The target was a DUF952 domain-containing protein from an Anaerolineae bacterium, with this sequence, possibly a single domain: MLYHLISRSQFDGQPADEPYFAASLADEGFIHLSATPQQVAWVAANLYPDVLDLAVLVIDESLLTAPVRYDETPDGVFPHLYGTLDRDAIVAIEPVWAIVAHGGC

The starting design was an 86-residue minibinder: SLYEDFRDYFSDAFDEVMREHRERNSDEDRREFRRELDTMLEVFRELLQDFYRKNRGNLGSPAAQRQLARMIRFFARLIIQFLRSL

Structure prediction before any mutation:
């Protein structure tokens, strides 16, 4: 499983009949993912500490249609999705604590 | 240490919640919830170790102290959300 953090209200505000929109795809060329609960916790604590409705999209990587590349960053090796995230690949939406405690449902 | 104080505080909070919910939860439920708490505490410990390694020789800087404070506040909120879910 791979993970993606987003404000729940931001996610819910996007049309369900369109691909998930992530500004980083246009701005950086890829969507930021996390590969482990530890990476989820790190991203949440350091990049989104004030987002009170933060949620985690749980992604089945076998259902992704775009390539995932593990890129080195100053903060570790993170998976980046180089293309659109199809909603069929989103298998759950979980609170951050659930991912950190047990990886979700 | 900072980690040990954090762990002890939330272990005590967990025990209080379990006493308040004694009639609602089986012993098996309480053991499962304890394992979930311990998993979150371990993740916090790992992130703290990584933070100290990356900031060796620079822990006194205002930026490092702000980052540490954010991590502590975030994990406290995370565990409180967990405890409220029980």
């Amino acid at each position: 499983m791979l993970y993606h953090l987003i404000s729940r209200s931001q996610f819910d505000g996007q049309p369900a009949d369109e691909p998930y929109f992530a500004a980083s795809l246009a701005d950086e060329g890829f969507i930021h993912l996390s590969a482990t609960p530890q990476q989820v916790a790190w991203v949440a604590a350091n990049l989104y500490p004030d987002v009170l409705d933060l949620a985690v999209l749980v992604i089945d990587e076998s259902l992704l249609t775009a390539p995932v590349r593990y890129d080195e960053t100053p903060d570790g090796v993170f998976p980046h999705l180089y293309g659109t995230l199809d909603r069929d690949a989103i298998v759950a939406i979980e609170p951050v604590w659930a991912i950190v405690a047990h990886g979700g449902c | 240490s900072l980690y040990e104080d954090f762990r002890d505080y939330f272990s005590d909070a967990f025990d209080e919640v379990m006493r308040e919910h004694r009639e609602r939860n089986s012993d098996e439920d309480r053991r499962e919830f304890r394992r979930e708490l311990d998993t979150m505490l371990e993740v916090f410990r790992e992130l703290l170790q990584d933070f100290y390694r990356k900031n060796r020789g620079n822990l006194g800087s205002p930026a490092a102290q702000r980052q540490l404070a954010r991590m502590i506040r975030f994990f406290a909120r995370l565990i409180i959300q967990f405890l409220r879910s029980l």

The site comprised two helical stretches of the target, Gln38 to Asn46 and Val96 to His102, bordered by loop residues such as Pro49 and Leu52. Its alanines, valines and tryptophans offered a largely nonpolar surface to the binder's second and third helices. All structures and effects on binding described here were computed by a predictive model, and none was measured. Each candidate was compared with the baseline, the best design up to that point. Below, residues belong to the binder unless assigned to the target.

## Candidate 1

After mutation of Met40 to Ile and Gln81 to Glu, predicted affinity was higher. On the second helix, Ile40 kept methionine's contacts with target Val100 and Ala101 but no longer reached Trp97, while Glu81 remained peripheral on the third. Elsewhere, Glu36 gained a hydrogen bond to target His102, and Leu47 met target Gln38. The shorter, branched isoleucine may have let the helix settle better, although neither mutation was tested alone. Both entered the baseline.

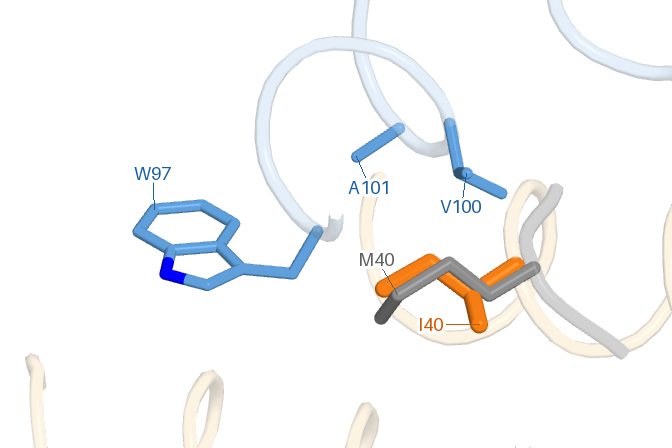
Met40 to Ile is shown with the old side chain in gray, the new in orange, and target Trp97, Val100 and Ala101 in blue. Here and below, any dashes link polar atoms that lie close in one sampled model; the text goes by what most predictions agree on, which may be fewer bonds.

## Candidate 2

Judging from the model, Glu36 to Gly, Val43 to Ala and Arg70 to Met likely diminished binding greatly. Gly36 lost the hydrogen bond to target His102, and Ala43 only grazed the surface where valine had rested against target Gln38 and Val100. Met70 preserved the contact with target Pro49. Trimming two second-helix side chains probably cost more than was recovered elsewhere, including a new salt bridge from Lys54 to target Asp75.

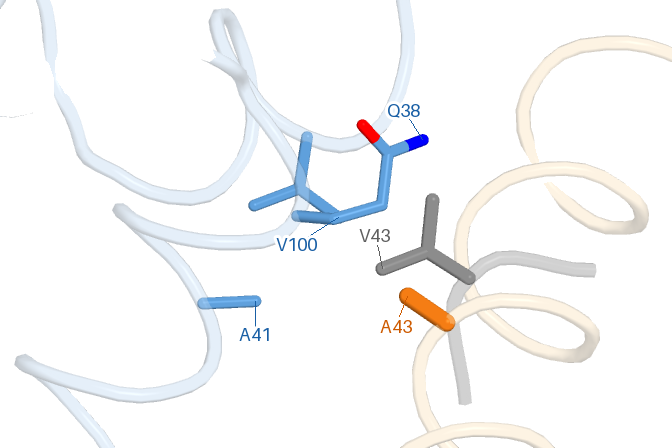
Val43 to Ala is shown beside target Gln38, Ala41 and Val100.

## Candidate 3

Carrying Glu46 to Ser, Lys54 to Arg and Ser85 to Ile, the binder was predicted to bind less readily. Arg54 formed a salt bridge with target Asp75, and Ile85 lay against target Trp97 as serine had. However, the short Ser46 lost the hydrogen bond to target Gln38, which also lost its packing with binder Val43 and Leu47. That disengagement plausibly outweighed the new charge pair.

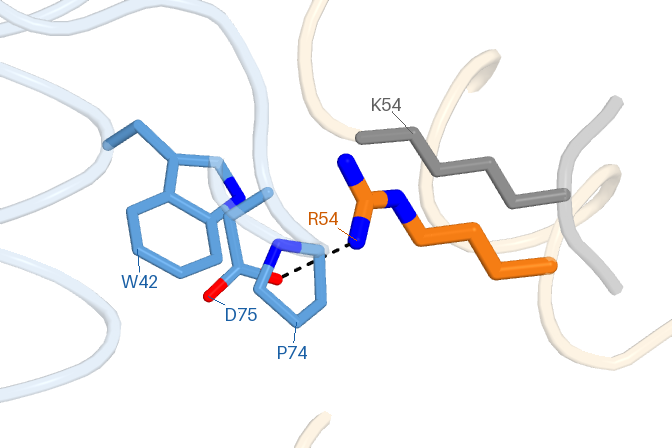
Lys54 to Arg is shown near target Trp42, Pro74 and Asp75.

## Candidate 4

According to the structural model, Val43 to Leu, Arg73 to Tyr and Ser85 to Asp sharply decreased binding. Leu43 retained valine's partners, Tyr73 brushed the target loop around Pro49, and Asp85 hydrogen-bonded to target Trp97. Both Glu46 and Leu47 lost hold of target Gln38. The larger leucine may have disturbed its neighbours, but its effect was not isolated.

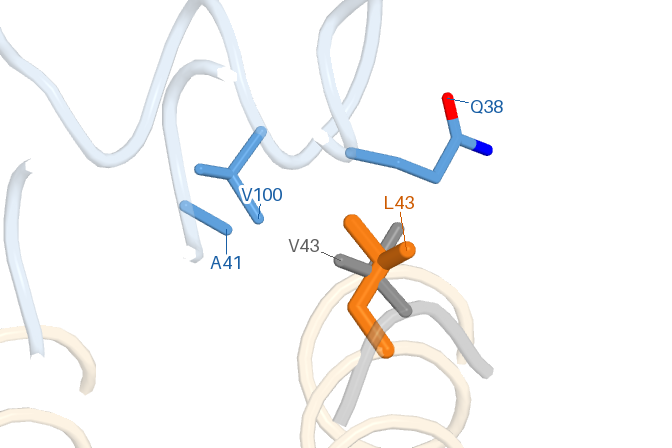
Val43 to Leu is shown with target Gln38, Ala41 and Val100.

## Candidate 5

The model suggested that Glu36 to Leu and Arg73 to Tyr left affinity far lower than before. Leu36 still lay against target Ala101 and His102, although its hydrocarbon side chain could not hydrogen-bond to the histidine. Position 73 made no lasting contact with either side chain. These modest changes did not readily explain so large a decline.

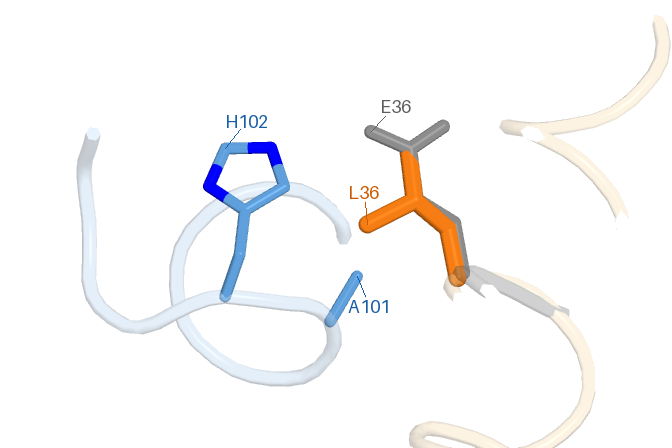
Glu36 to Leu is shown beside target Ala101 and His102.

## Candidate 6

After mutation of Leu47 to Tyr and Leu78 to Val, computed affinity was much lower. In the baseline, Leu47 had covered target Gln38, Ala41 and Trp42, while Leu78 on the third helix had covered target Val96, Trp97 and Val100. The candidate could not be placed reliably, so its contacts were unknown. A bulky ring at one patch and a shortened side chain at the other may have spoiled the fit.

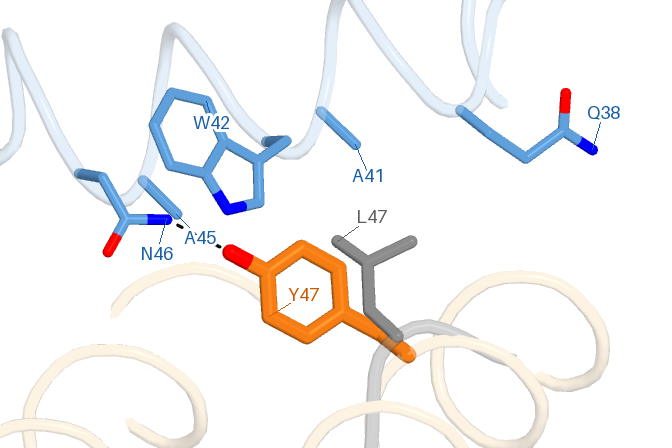
Leu47 to Tyr is shown with target Gln38, Ala41, Trp42, Ala45 and Asn46.

## Candidate 7

From the model's assessment, Glu36 to Gln, Thr39 to Asn and Phe74 to Leu likely enhanced binding. Asn39 kept threonine's contact with target Ala101 and added a hydrogen bond to its backbone. Leu74 reached target Ala41 as well as Ala44 and Ala45, suggesting that an aliphatic side chain suited this alanine patch. Phe75 also engaged target Ala41, and Glu81 settled against target Trp97.

Together these gains apparently outweighed the loss of the hydrogen bond from position 36 to target His102, and of the contacts between Arg77 and target Pro49 and Leu52. All three mutations were carried into the new baseline.

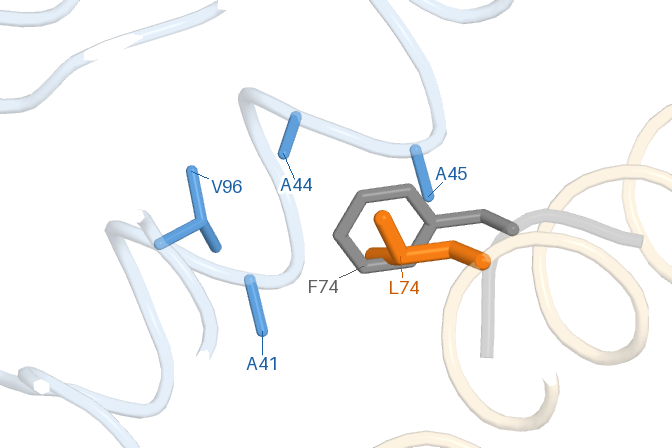
Phe74 to Leu is shown among target Ala41, Ala44, Ala45 and Val96.

## Candidate 8

With Leu47 to Gln, Lys54 to Arg and Leu78 to Ala, the binder was expected to bind far less readily. Gln47 hydrogen-bonded to the backbone of target Gln38 but left Ala41, and Ala78 retained only target Trp97 of leucine's three partners. Arg54 again paired with target Asp75. The new polar interactions seemed a poor exchange for nonpolar packing.

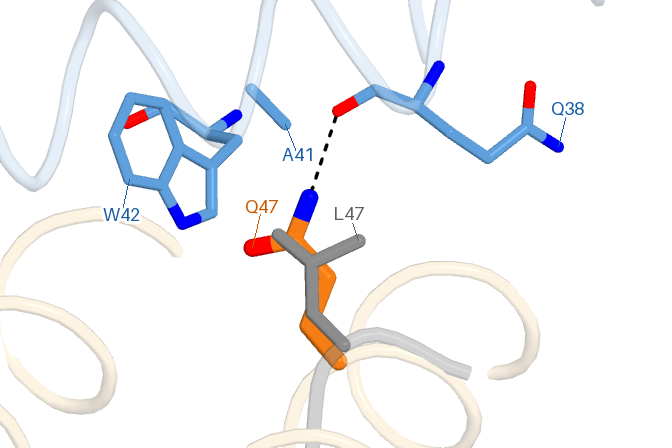
Leu47 to Gln is shown beside target Gln38, Ala41 and Trp42.

## Candidate 9

According to the model, Val43 to Gln, Leu47 to Phe and Leu74 to Arg greatly decreased binding. Arg74 formed hydrogen bonds to the target backbone at Ala44, Tyr48 and Val51, while Gln43 and Phe47 kept most earlier contacts. However, the binder shifted, separating Glu46, Phe75 and Leu78 from target Gln38, Ala41 and Val100, respectively. Accommodating three larger side chains probably came at the expense of the wider interface.

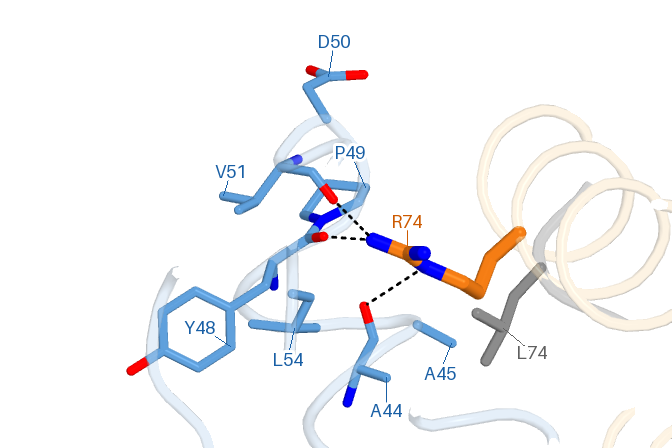
Leu74 to Arg is shown with target Ala44, Ala45, Tyr48, Pro49 and Val51.

## Candidate 10

The model indicated that Asn39 to Gln, Met71 to Asp and Leu78 to Glu left affinity far below the baseline. No dependable arrangement of the complex emerged. Met71 had skimmed target Ala45 and Leu78 had occupied a hydrophobic patch, so the cost of burying carboxylates was a plausible cause. Lengthening Asn39 may also have disrupted its bond to the target backbone.

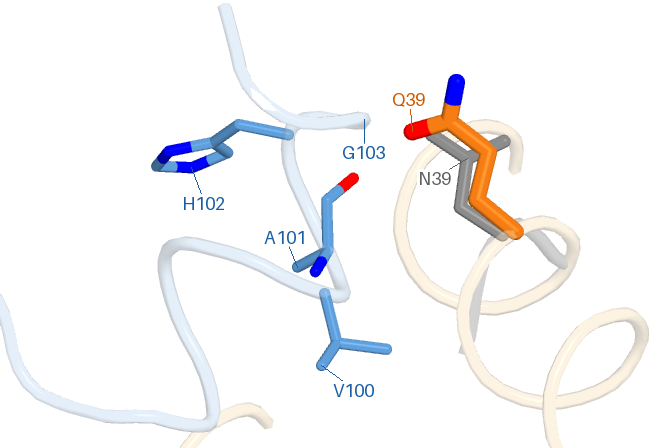
Asn39 to Gln is shown superimposed on the baseline pose, near target Val100, Ala101, His102 and Gly103.

## Candidate 11

Following Gln36 to Leu, Leu78 to Tyr and Glu81 to Asp, predicted affinity was lower. Leu36 and Asp81 kept their predecessors' partners, whereas Tyr78 held target Val96 and Trp97 but lost Val100. Leu47 and Leu74 each lost some packing too, although Gln67 gained a hydrogen bond to the backbone of target Ala45. The flat ring may have fitted less closely than leucine.

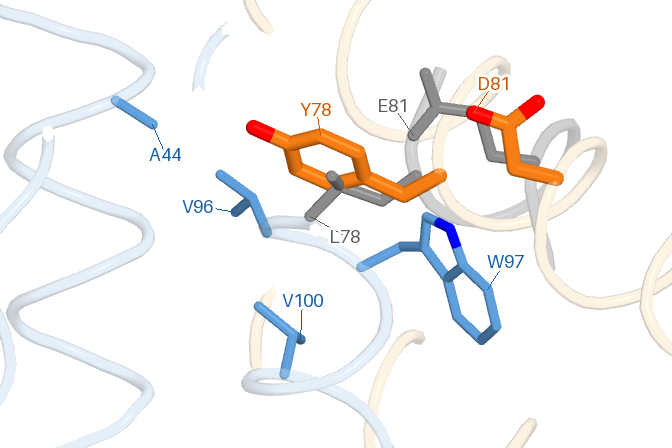
Leu78 to Tyr and Glu81 to Asp are shown with target Ala44, Val96, Trp97 and Val100.

## Candidate 12

On the model's evidence, Leu47 to Lys and Leu78 to Phe likely weakened binding severely. The charged Lys47 made only glancing contact with target Gln38 and Trp42, and Phe78, like tyrosine, missed target Val100. Hydrogen bonds from Glu46 to target Gln38 and from Gln67 to target Asn46 disappeared, although Glu81 gained one to target Trp97. Poorer packing at both leucine sites may have loosened the surrounding polar contacts.

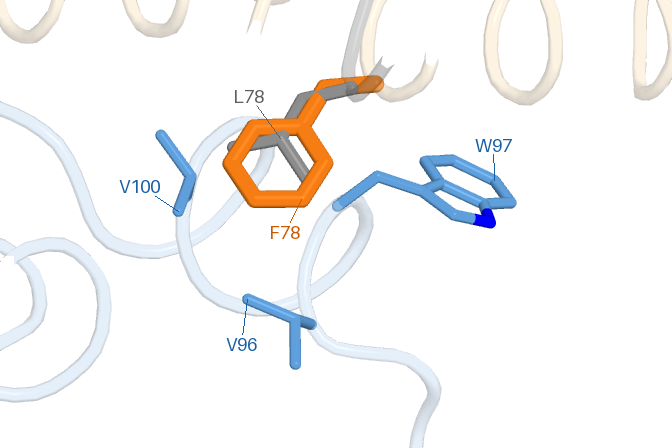
Leu78 to Phe is shown beside target Val96, Trp97 and Val100.

## Candidate 13

Bearing Tyr3 to Phe, Glu46 to Gln and Arg73 to Ala, the binder was predicted to bind about as before. Position 3, on the first helix, and position 73 had no persistent target contact before or after. Gln46 maintained the hydrogen bond to target Gln38, suggesting that this interaction did not require a charge. The mutations were not retained.

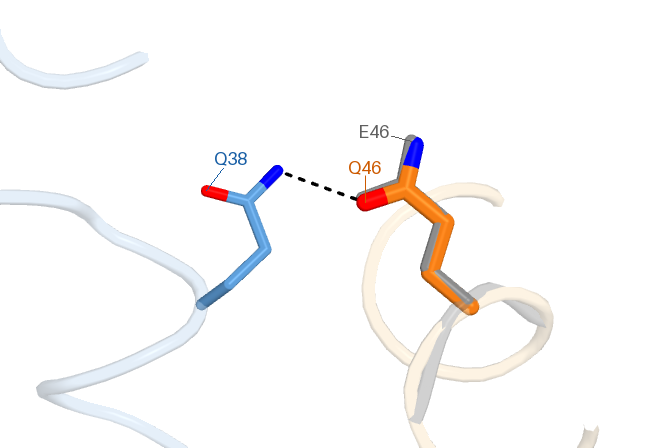
Glu46 to Gln is shown with target Gln38.

## Candidate 14

In the structural model, Asn39 to Ala and Leu47 to Gln decreased binding. Ala39 still touched target Ala101 but lacked the amide that had bonded to its backbone. Gln47 again gave up target Ala41 while bonding to the backbone of Gln38, and the hydrogen bonds made by binder Glu46 and Gln67 were lost. The decline was smaller than in candidate 8, hinting that the mutations accompanying Gln47 there had added to the damage.

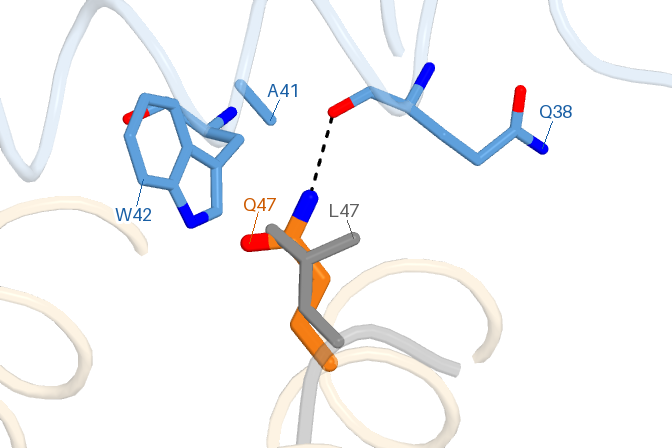
Leu47 to Gln is shown among target Gln38, Ala41 and Trp42.

## Candidate 15

The model suggested that Glu46 to Asp, Arg70 to Ser and Ser85 to Thr left affinity roughly where it was. Asp46 still hydrogen-bonded to target Gln38, and Thr85 remained against target Trp97. Ser70 only skimmed target Ala45 and Pro49, so arginine's packing against that proline probably contributed little. The baseline was unchanged.

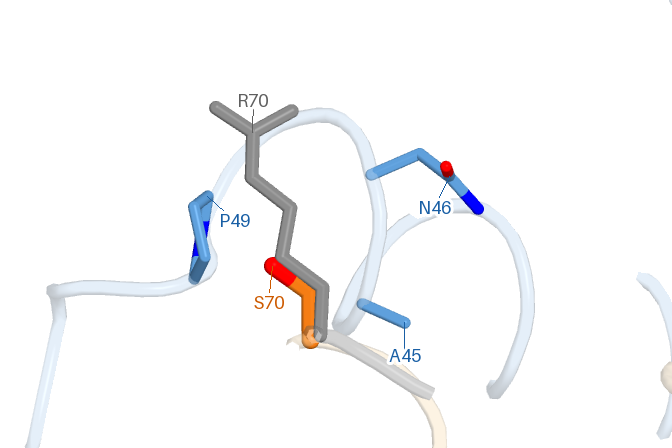
Arg70 to Ser is shown near target Ala45, Asn46 and Pro49.

## Candidate 16

After mutation of Asn39 to His and Glu81 to Tyr, modelled affinity was lower. His39 hydrogen-bonded to the backbone of target Val100 instead of Ala101, and both it and Gln36 lost their packing against that alanine. Tyr81 met target Trp97 as glutamate had. Uncovering target Ala101 was a plausible explanation, although the two mutations were not separated.

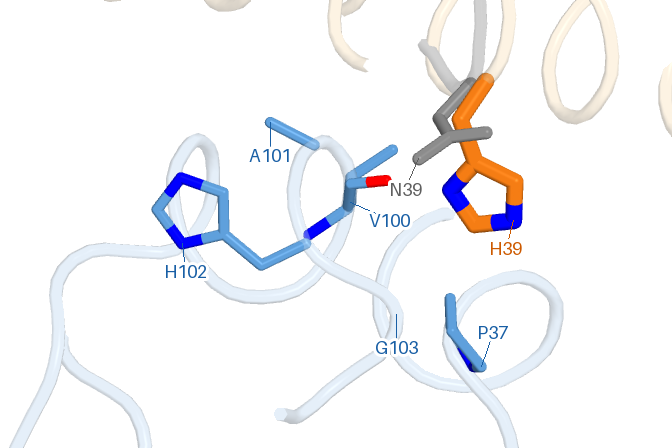
Asn39 to His is shown with target Pro37, Val100, Ala101 and His102.

## The final design and the target's preferences

The best design was candidate 7, which combined Glu36 to Gln, Thr39 to Asn, Met40 to Ile, Phe74 to Leu and Gln81 to Glu. Its interface was modelled with confidence, and its predicted binding was far stronger than that of the starting design.

Its sequence was: SLYEDFRDYFSDAFDEVMREHRERNSDEDRREFRRQLDNILEVFRELLQDFYRKNRGNLGSPAAQRQLARMIRLFARLIIEFLRSL

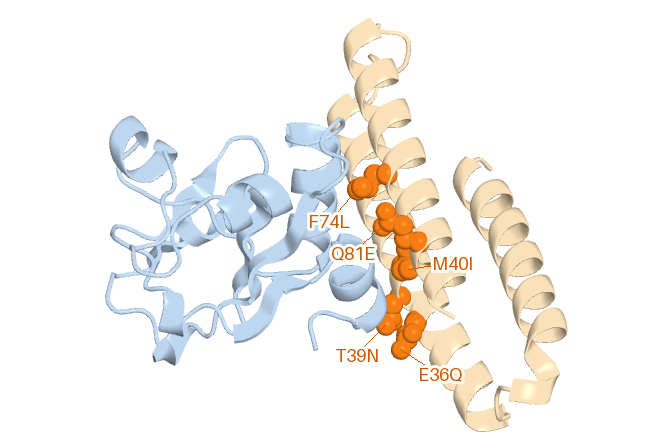
The final complex is shown with the target in pale blue, the binder in pale orange and the mutated side chains as orange spheres.

The predictions favored a core of medium-sized aliphatic side chains: Leu47 against target Gln38, Ala41 and Trp42; Leu74 over target Ala41, Ala44 and Ala45; Leu78 against target Val96, Trp97 and Val100; and Ile40 and Val43 beside target Val100. Around this core, the preferred design placed hydrogen bonds from Asn39 to the backbone of target Ala101, from Gln67 to target Asn46, and from position 46 to target Gln38, where Glu, Gln and Asp all appeared adequate.

Because mutations were always combined, preferences at single positions remained inferences. The predictions nevertheless disfavored every candidate that replaced Leu47 or Leu78, whether with smaller, aromatic, polar or charged residues, as well as those that altered Val43 or Asn39 or placed Gly or Leu at position 36. They favored preserving close packing across both target helices over trading it for extra hydrogen bonds or a salt bridge to target Asp75.